Side-chain requirements for a nanobody against a Vibrio peptidase domain

A site built from short strands and loops poses a mixed chemical problem. Its aliphatic side chains offer surface to bury, but they lie among amides, hydroxyls and exposed backbone groups that need new hydrogen-bond partners once water is displaced. The target here, a peptidase S24/S26A/S26B/S26C domain-containing protein from Vibrio, presented such a site to a nanobody.

Target sequence: MNDLEAFAKITNTDLLWIITGQNYTQANWLTPNQSIEICRDNSMTPTFTELTPVIIETIKTEQPIHNGVYCIGVTQGIAFRRLQWDEERQGFWLRCDNLHFEPQFSQAPNVIGKVVGAVMPVL

Starting nanobody: QVQLVESGGGSVQAGGSLRLSCAASGNTSSIKDYGWFRQAPGKEREGVAALNDGGRPFYYADSVKGRFTVSLDNAKNTVYLQMNSLKPEDTALYYCAAMDRYGYLDTITVEEFAYWGQGTQVTVSA

Predicted starting complex, target first:
Amino acid sequence: MNDLEAFAKITNTDLLWIITGQNYTQANWLTPNQSIEICRDNSMTPTFTELTPVIIETIKTEQPIHNGVYCIGVTQGIAFRRLQWDEERQGFWLRCDNLHFEPQFSQAPNVIGKVVGAVMPVL
Amino acid sequence: QVQLVESGGGSVQAGGSLRLSCAASGNTSSIKDYGWFRQAPGKEREGVAALNDGGRPFYYADSVKGRFTVSLDNAKNTVYLQMNSLKPEDTALYYCAAMDRYGYLDTITVEEFAYWGQGTQVTVSA
């Protein structure tokens, strides 16, 4: 089993504990509508890097999706993207802050939550 | 495990409305997405609408946009499909489905969903 395969099997709870020494899923400094997801690639560099715990906040059904960084559903789980509304096409550009990644377009991305912060371990 | 039970199907004249319900029970906290599918006689099962566990819709079939609305009551673990301006083409067996991961962009497929209800019949007369 190579390091990438072993890493892919580590849960968010395990990674949060390894990175921070704490279980953020029940942390009392998060509001009830907030949770943590781990960024597992470099698609949002330099805004946040691989293994960054990212704080997301649930968006109520009636709230519009404004431009910003969001956690979205994708085929293999979740991803972080900068969403930009395109009025002409009536949908969102899903951009990575790492410019080596190509943007995608979606009329109705599966938005899990808005990124409101990130936790950077001091090493 | 998750159980899904649909209700609210029936017969209605074209132009009418129906509201389908899907009650989820069991390990409902594991559900990330809910979907509605339908299957007309002689046709393949097709996606109709879907939303995530936050109640935000992320899919509607083109044929139902503007007429159907999917919604979620998390307190009751119940998903609804409000069907307005019904057409004979909407006649089908409607299924509720759920999965324990978030779905893909701009589409839903039968293969993505792990849990299924028994279906409820909707018949729209001309």

All structures and effects on binding were computed predictions, not measurements. Residues are numbered sequentially along each chain, not by an antibody scheme. Each variant was made from, and compared with, the best design so far, termed the parent sequence.

Asn52Asp, in CDR2, was predicted to destabilize the complex greatly. Asn52 had hydrogen-bonded to target Asn110 and the backbone of Val111, and the variant could not be placed reliably. Aspartate is similar in size but charged and unable to donate a hydrogen bond, which suggested that the neutral amide mattered.

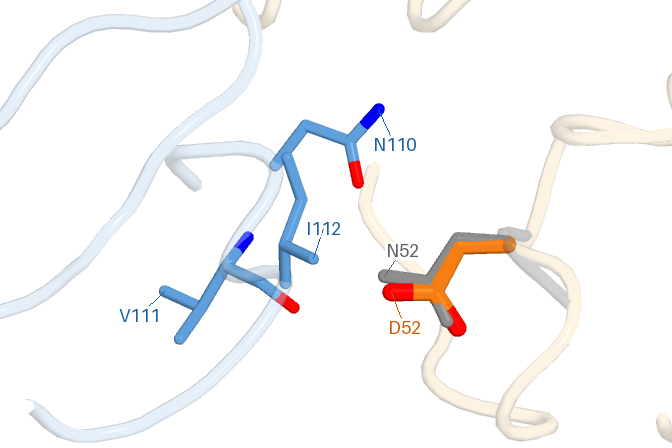
Asn52Asp laid onto the parent's pose, with the old side chain gray, the new one orange and target Asn110, Val111 and Ile112 blue. Throughout, dashed lines are the polar contacts of just the one model drawn; the text goes by what most predictions agree on, which may be fewer bonds.

Tyr102Gln, in CDR3, gave a large predicted loss. The tyrosine had rested against target Ile112, whereas glutamine left the binding mode uncertain. A flexible polar chain was probably a poor substitute for a ring on this nonpolar surface.

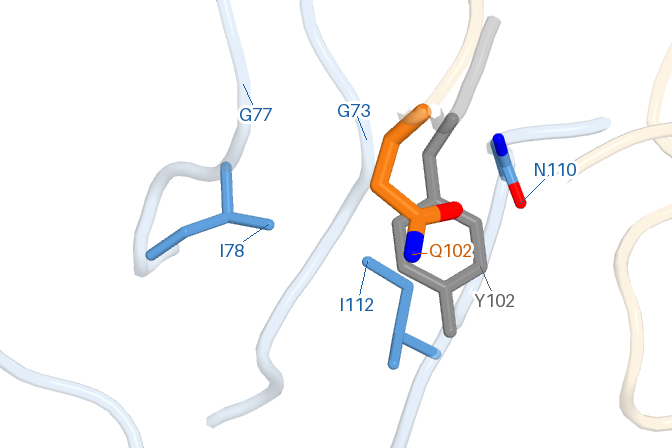
Tyr102Gln beside target Gly73, Ile78 and Ile112.

Tyr102Ser was also predicted to be strongly destabilizing, and no dependable pose emerged. Serine retained a hydroxyl but presumably lacked the reach to cover target Ile112.

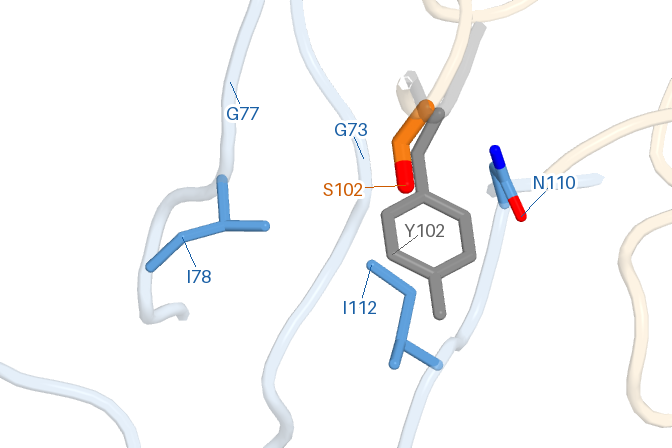
Tyr102Ser with target Gly77, Ile78 and Ile112.

For Asp106Trp, in CDR3, the predicted loss was large. Asp106 had lain against target Ser106, hydrogen-bonding to it and to the backbone of Gln107 and Ala108. The variant had no reliable placement, plausibly because a bulky indole cannot accept hydrogen bonds as a carboxylate does.

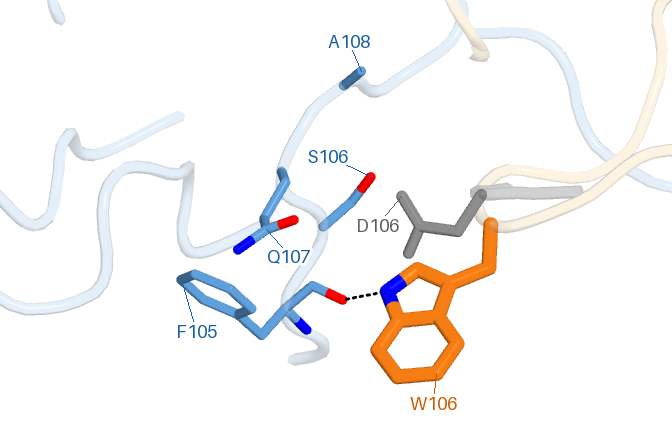
Asp106Trp near target Ser106, Gln107 and Ala108.

Gly54Leu, in CDR2, was predicted to destabilize the complex. Glycine had only grazed target Thr61, while leucine met Thr58 and Ile112, and binder Tyr104 gained a hydrogen bond to target Gln104. These added contacts did not explain the loss, although the loop may have needed glycine's backbone freedom.

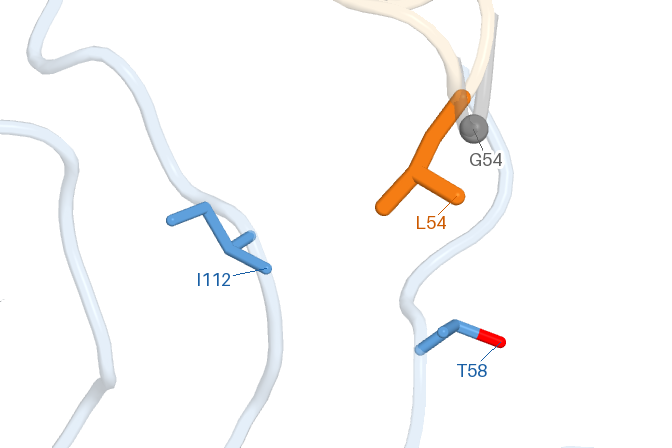
Gly54Leu with target Thr58 and Ile112.

Tyr102Thr brought a large predicted loss and an uncertain pose. Threonine's methyl group apparently could not replace the broad ring that had met target Ile112.

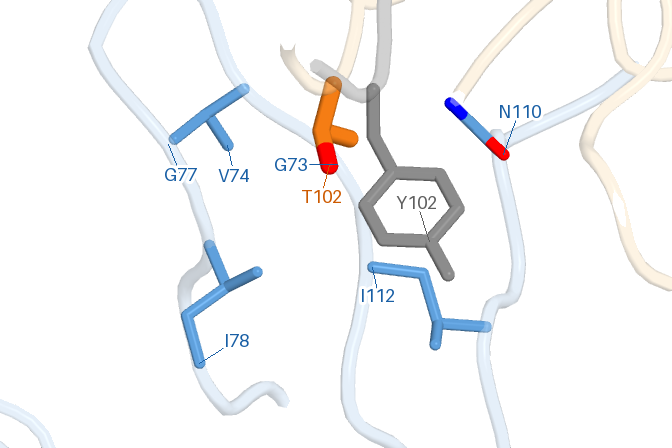
Tyr102Thr among target Gly73, Val74, Ile78 and Ile112.

Tyr104Glu, in CDR3, was predicted to stabilize the complex and entered the parent sequence. The tyrosine had leaned on target Val74 and Thr75, whereas glutamate hydrogen-bonded to Thr75. A carboxylate acceptor may have suited this threonine-bearing loop better than an aromatic face did.

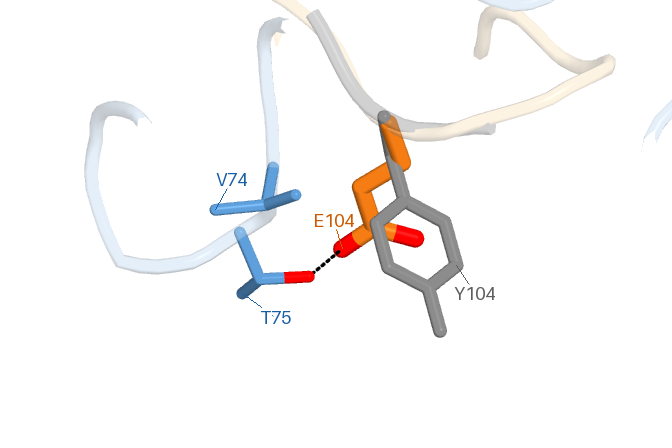
Tyr104Glu beside target Val74 and Thr75.

Together, Asn52Tyr, Phe58Tyr and Asp106Tyr produced a large predicted loss, with no trustworthy pose. In the parent, Phe58 of CDR2 had rested on target Asn110, while Asn52 and Asp106 had bonded to target side chains and backbone. Rings probably fitted poorly in place of these small polar residues, but no mutation could be singled out.

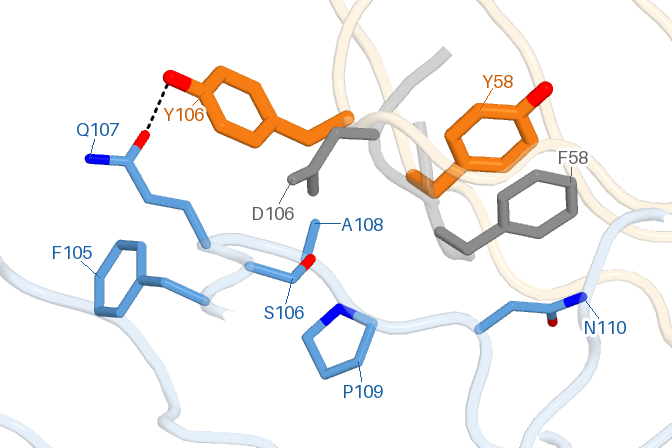
Asp106Tyr and Phe58Tyr along target Phe105 to Asn110.

Asp53Glu in CDR2, with Phe113Tyr in CDR3, gave a predicted gain, and both were carried forward. Neither position touched the target consistently before or after. Elsewhere, binder Tyr102 exchanged contact with target Ile78 for Val74, and binder Asp106 settled against target Gln107. The benefit was presumably indirect, perhaps through loop shape, and could not be assigned to either mutation.

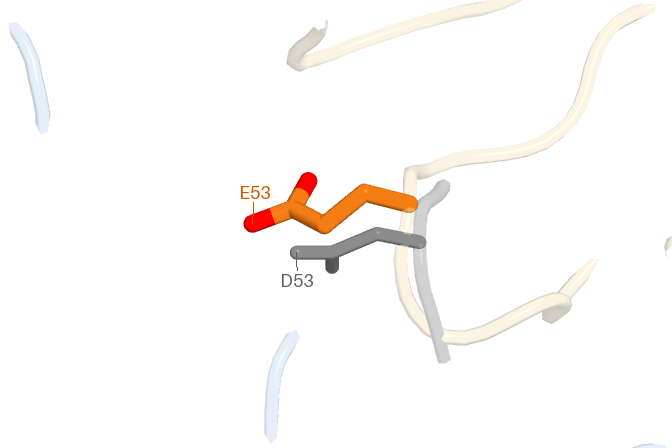
Asp53Glu, with no target residue near enough to be drawn.

Asn52Gln was predicted to destabilize the complex severely, and its placement was unresolved. Glutamine preserved the amide that had bonded to target Asn110 and Val111 but added a methylene. Taken with the aspartate result, this implied that both length and chemistry mattered.

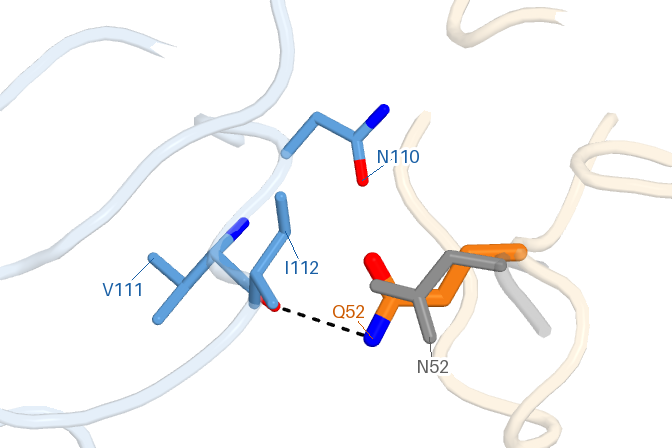
Asn52Gln near target Asn110, Val111 and Ile112.

Leu105Tyr, in CDR3, incurred a large predicted loss. In this parent the leucine only brushed target Gly73, Leu94, Gln104 and Ser106. Tyrosine pressed against target Ile72, Leu94, Ser106 and Pro109 and hydrogen-bonded to Gln104, and binder Arg101 and Gly103 also gained hydrogen bonds. However, binder Tyr102 traded target Gly73 and Val74 for Ile78, and binder Pro57 lost target Thr61. The larger ring may have made its contacts at the expense of the overall fit.

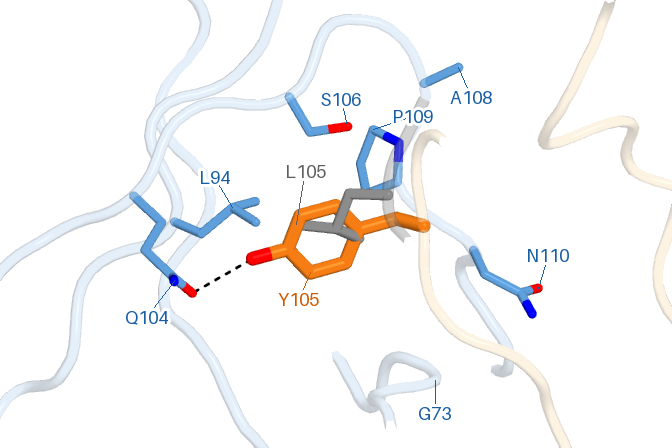
Leu105Tyr among target Leu94, Gln104, Ser106 and Pro109.

The variant combining Gly55Leu and Arg56Asn in CDR2 with Leu105Ala was predicted to be far less stable in complex. Leu55 touched target Thr61 without the backbone hydrogen bond that glycine had made. Arg56 had bonded to the backbone of target Lys60 and Gln63 and lain along Ile65, whereas the shorter Asn56 bonded to the backbone of Pro109, a residue that Ala105 also touched. Despite new contacts elsewhere, binder Pro57 again lost target Thr61, and binder Tyr102 lost Gly73 and Val74. A loosened hold on the loop around target Thr61 was a plausible cause, though the mutations were not separated.

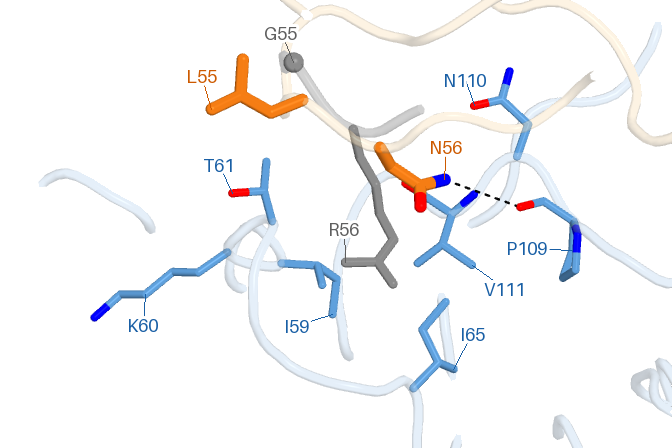
Arg56Asn and Gly55Leu with target Lys60, Thr61, Ile65 and Pro109.

A large predicted loss followed from Arg56Tyr and Pro57Leu in CDR2 with Gly103Asp in CDR3. Tyr56 contacted target Ile59, Thr61, Ile65 and Val111 but lacked arginine's hydrogen bonds to the backbone. Leu57 kept proline's contact with target Thr61 and added a hydrogen bond through its own backbone, while Asp103, like glycine, only skimmed the target around Val74. Binder Asp106 no longer lay against target Gln107. Extra nonpolar contact may not have compensated for arginine's donors, although replacing proline and glycine could also have altered the loops.

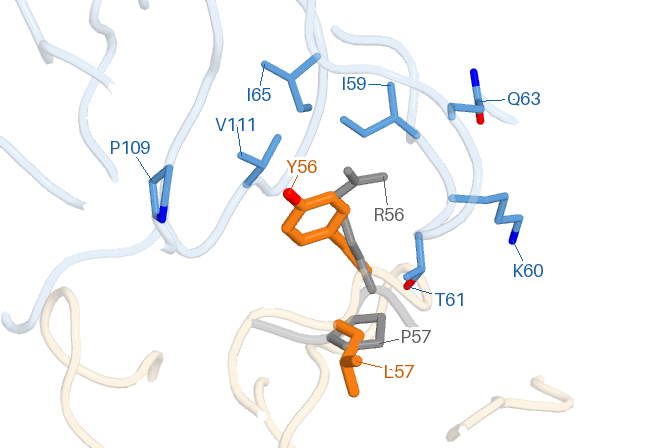
Arg56Tyr and Pro57Leu with target Ile59, Lys60, Thr61, Gln63 and Ile65.

Pairing Asn52Thr with Asp106Ser was predicted to destabilize the complex greatly, and no credible pose resulted. Both replacements could form hydrogen bonds, but their short hydroxyl side chains probably could not reproduce the parent's network along target Ser106 to Val111. Their separate effects were unknown.

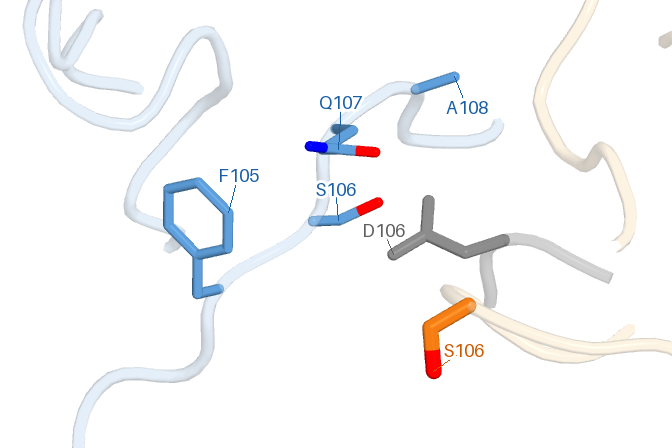
Asp106Ser beside target Ser106, Gln107 and Ala108.

Ile31Val in CDR1, with Met99Ala and Glu112Gln in CDR3, yielded a predicted gain, and all three joined the parent sequence. None of these positions made lasting contact with the target in either form. Binder Gly103, however, gained a backbone-to-backbone hydrogen bond with target Thr75, and binder Leu105 sat more firmly against target Leu94 and Gln104. As a group, the mutations may have let CDR3 settle closer.

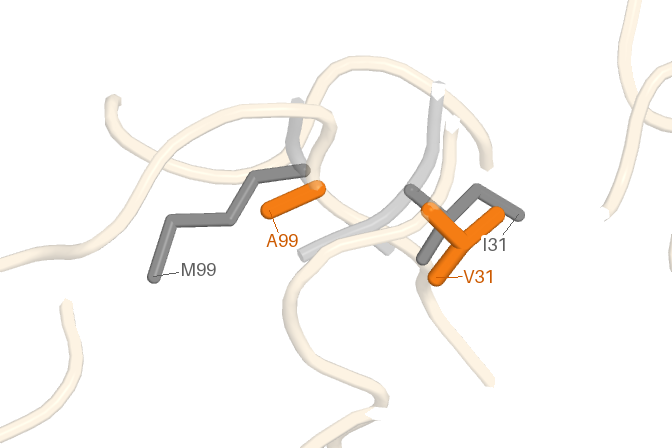
Ile31Val and Met99Ala, with no target residue close enough to show.

Asn52His with Tyr102Leu led to a large predicted loss, and the binding mode became uncertain. The parent's Tyr102 had covered target Gly73, Val74, Gly77 and Ile112, while Asn52 had kept its bonds to Asn110 and Val111. Branched leucine may have fitted this glycine-rich patch less well than a flat ring, but histidine alone could have been responsible.

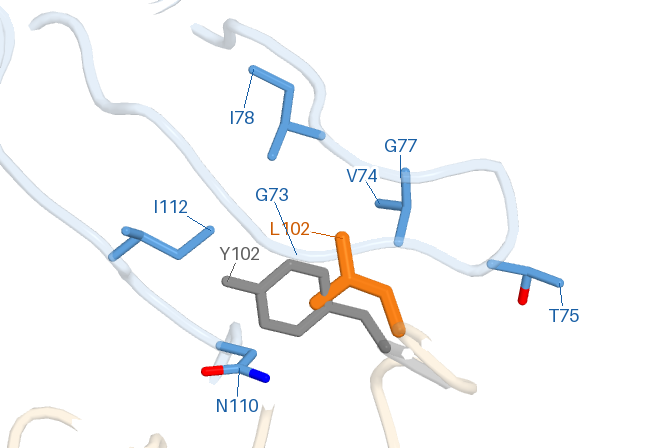
Tyr102Leu laid onto the parent's pose, with target Gly73, Val74, Gly77 and Ile112.

The best design overall carried Ile31Val, Asp53Glu, Met99Ala, Tyr104Glu, Glu112Gln and Phe113Tyr. Its interface was modelled with confidence, and its predicted gain over the starting nanobody was large.

Final nanobody: QVQLVESGGGSVQAGGSLRLSCAASGNTSSVKDYGWFRQAPGKEREGVAALNEGGRPFYYADSVKGRFTVSLDNAKNTVYLQMNSLKPEDTALYYCAAADRYGELDTITVEQYAYWGQGTQVTVSA

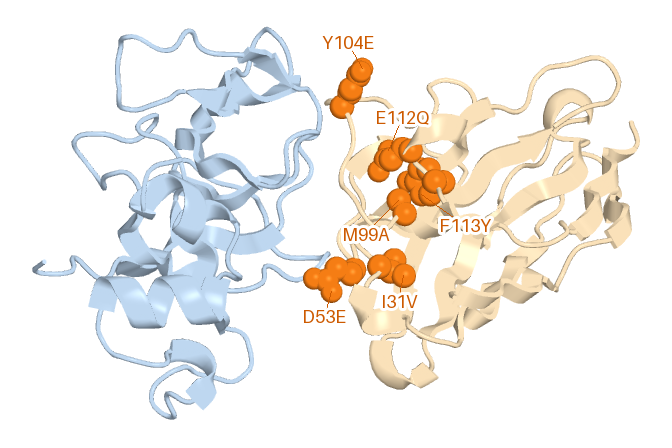
The final complex, with the target pale blue, the binder pale orange and side chains that differ from the start as orange spheres.

The predictions favored a binder that met the target's exposed backbone with closely fitted polar groups: a short neutral amide at position 52 for target Asn110 and Val111, and a compact carboxylate at 106 for target Ser106 to Ala108. They also favored tyrosine at 102, over target Gly73, Val74, Gly77 and Ile112, and a moderately sized leucine at 105. Binder Gly55, Arg56 and Pro57 held the loop around target Thr61, though they were changed only in combinations, and binder Asp33 and Phe58 completed the contacts with target Asn110.

Glutamate was preferred to tyrosine at binder position 104, although its bond to target Thr75 was not among the final contacts, and the other predicted gains came from grouped mutations outside the interface. The predictions argued against replacing Asn52, putting smaller polar residues at 102, or adding bulk at 54, 105 or 106, even where a larger side chain made more contacts.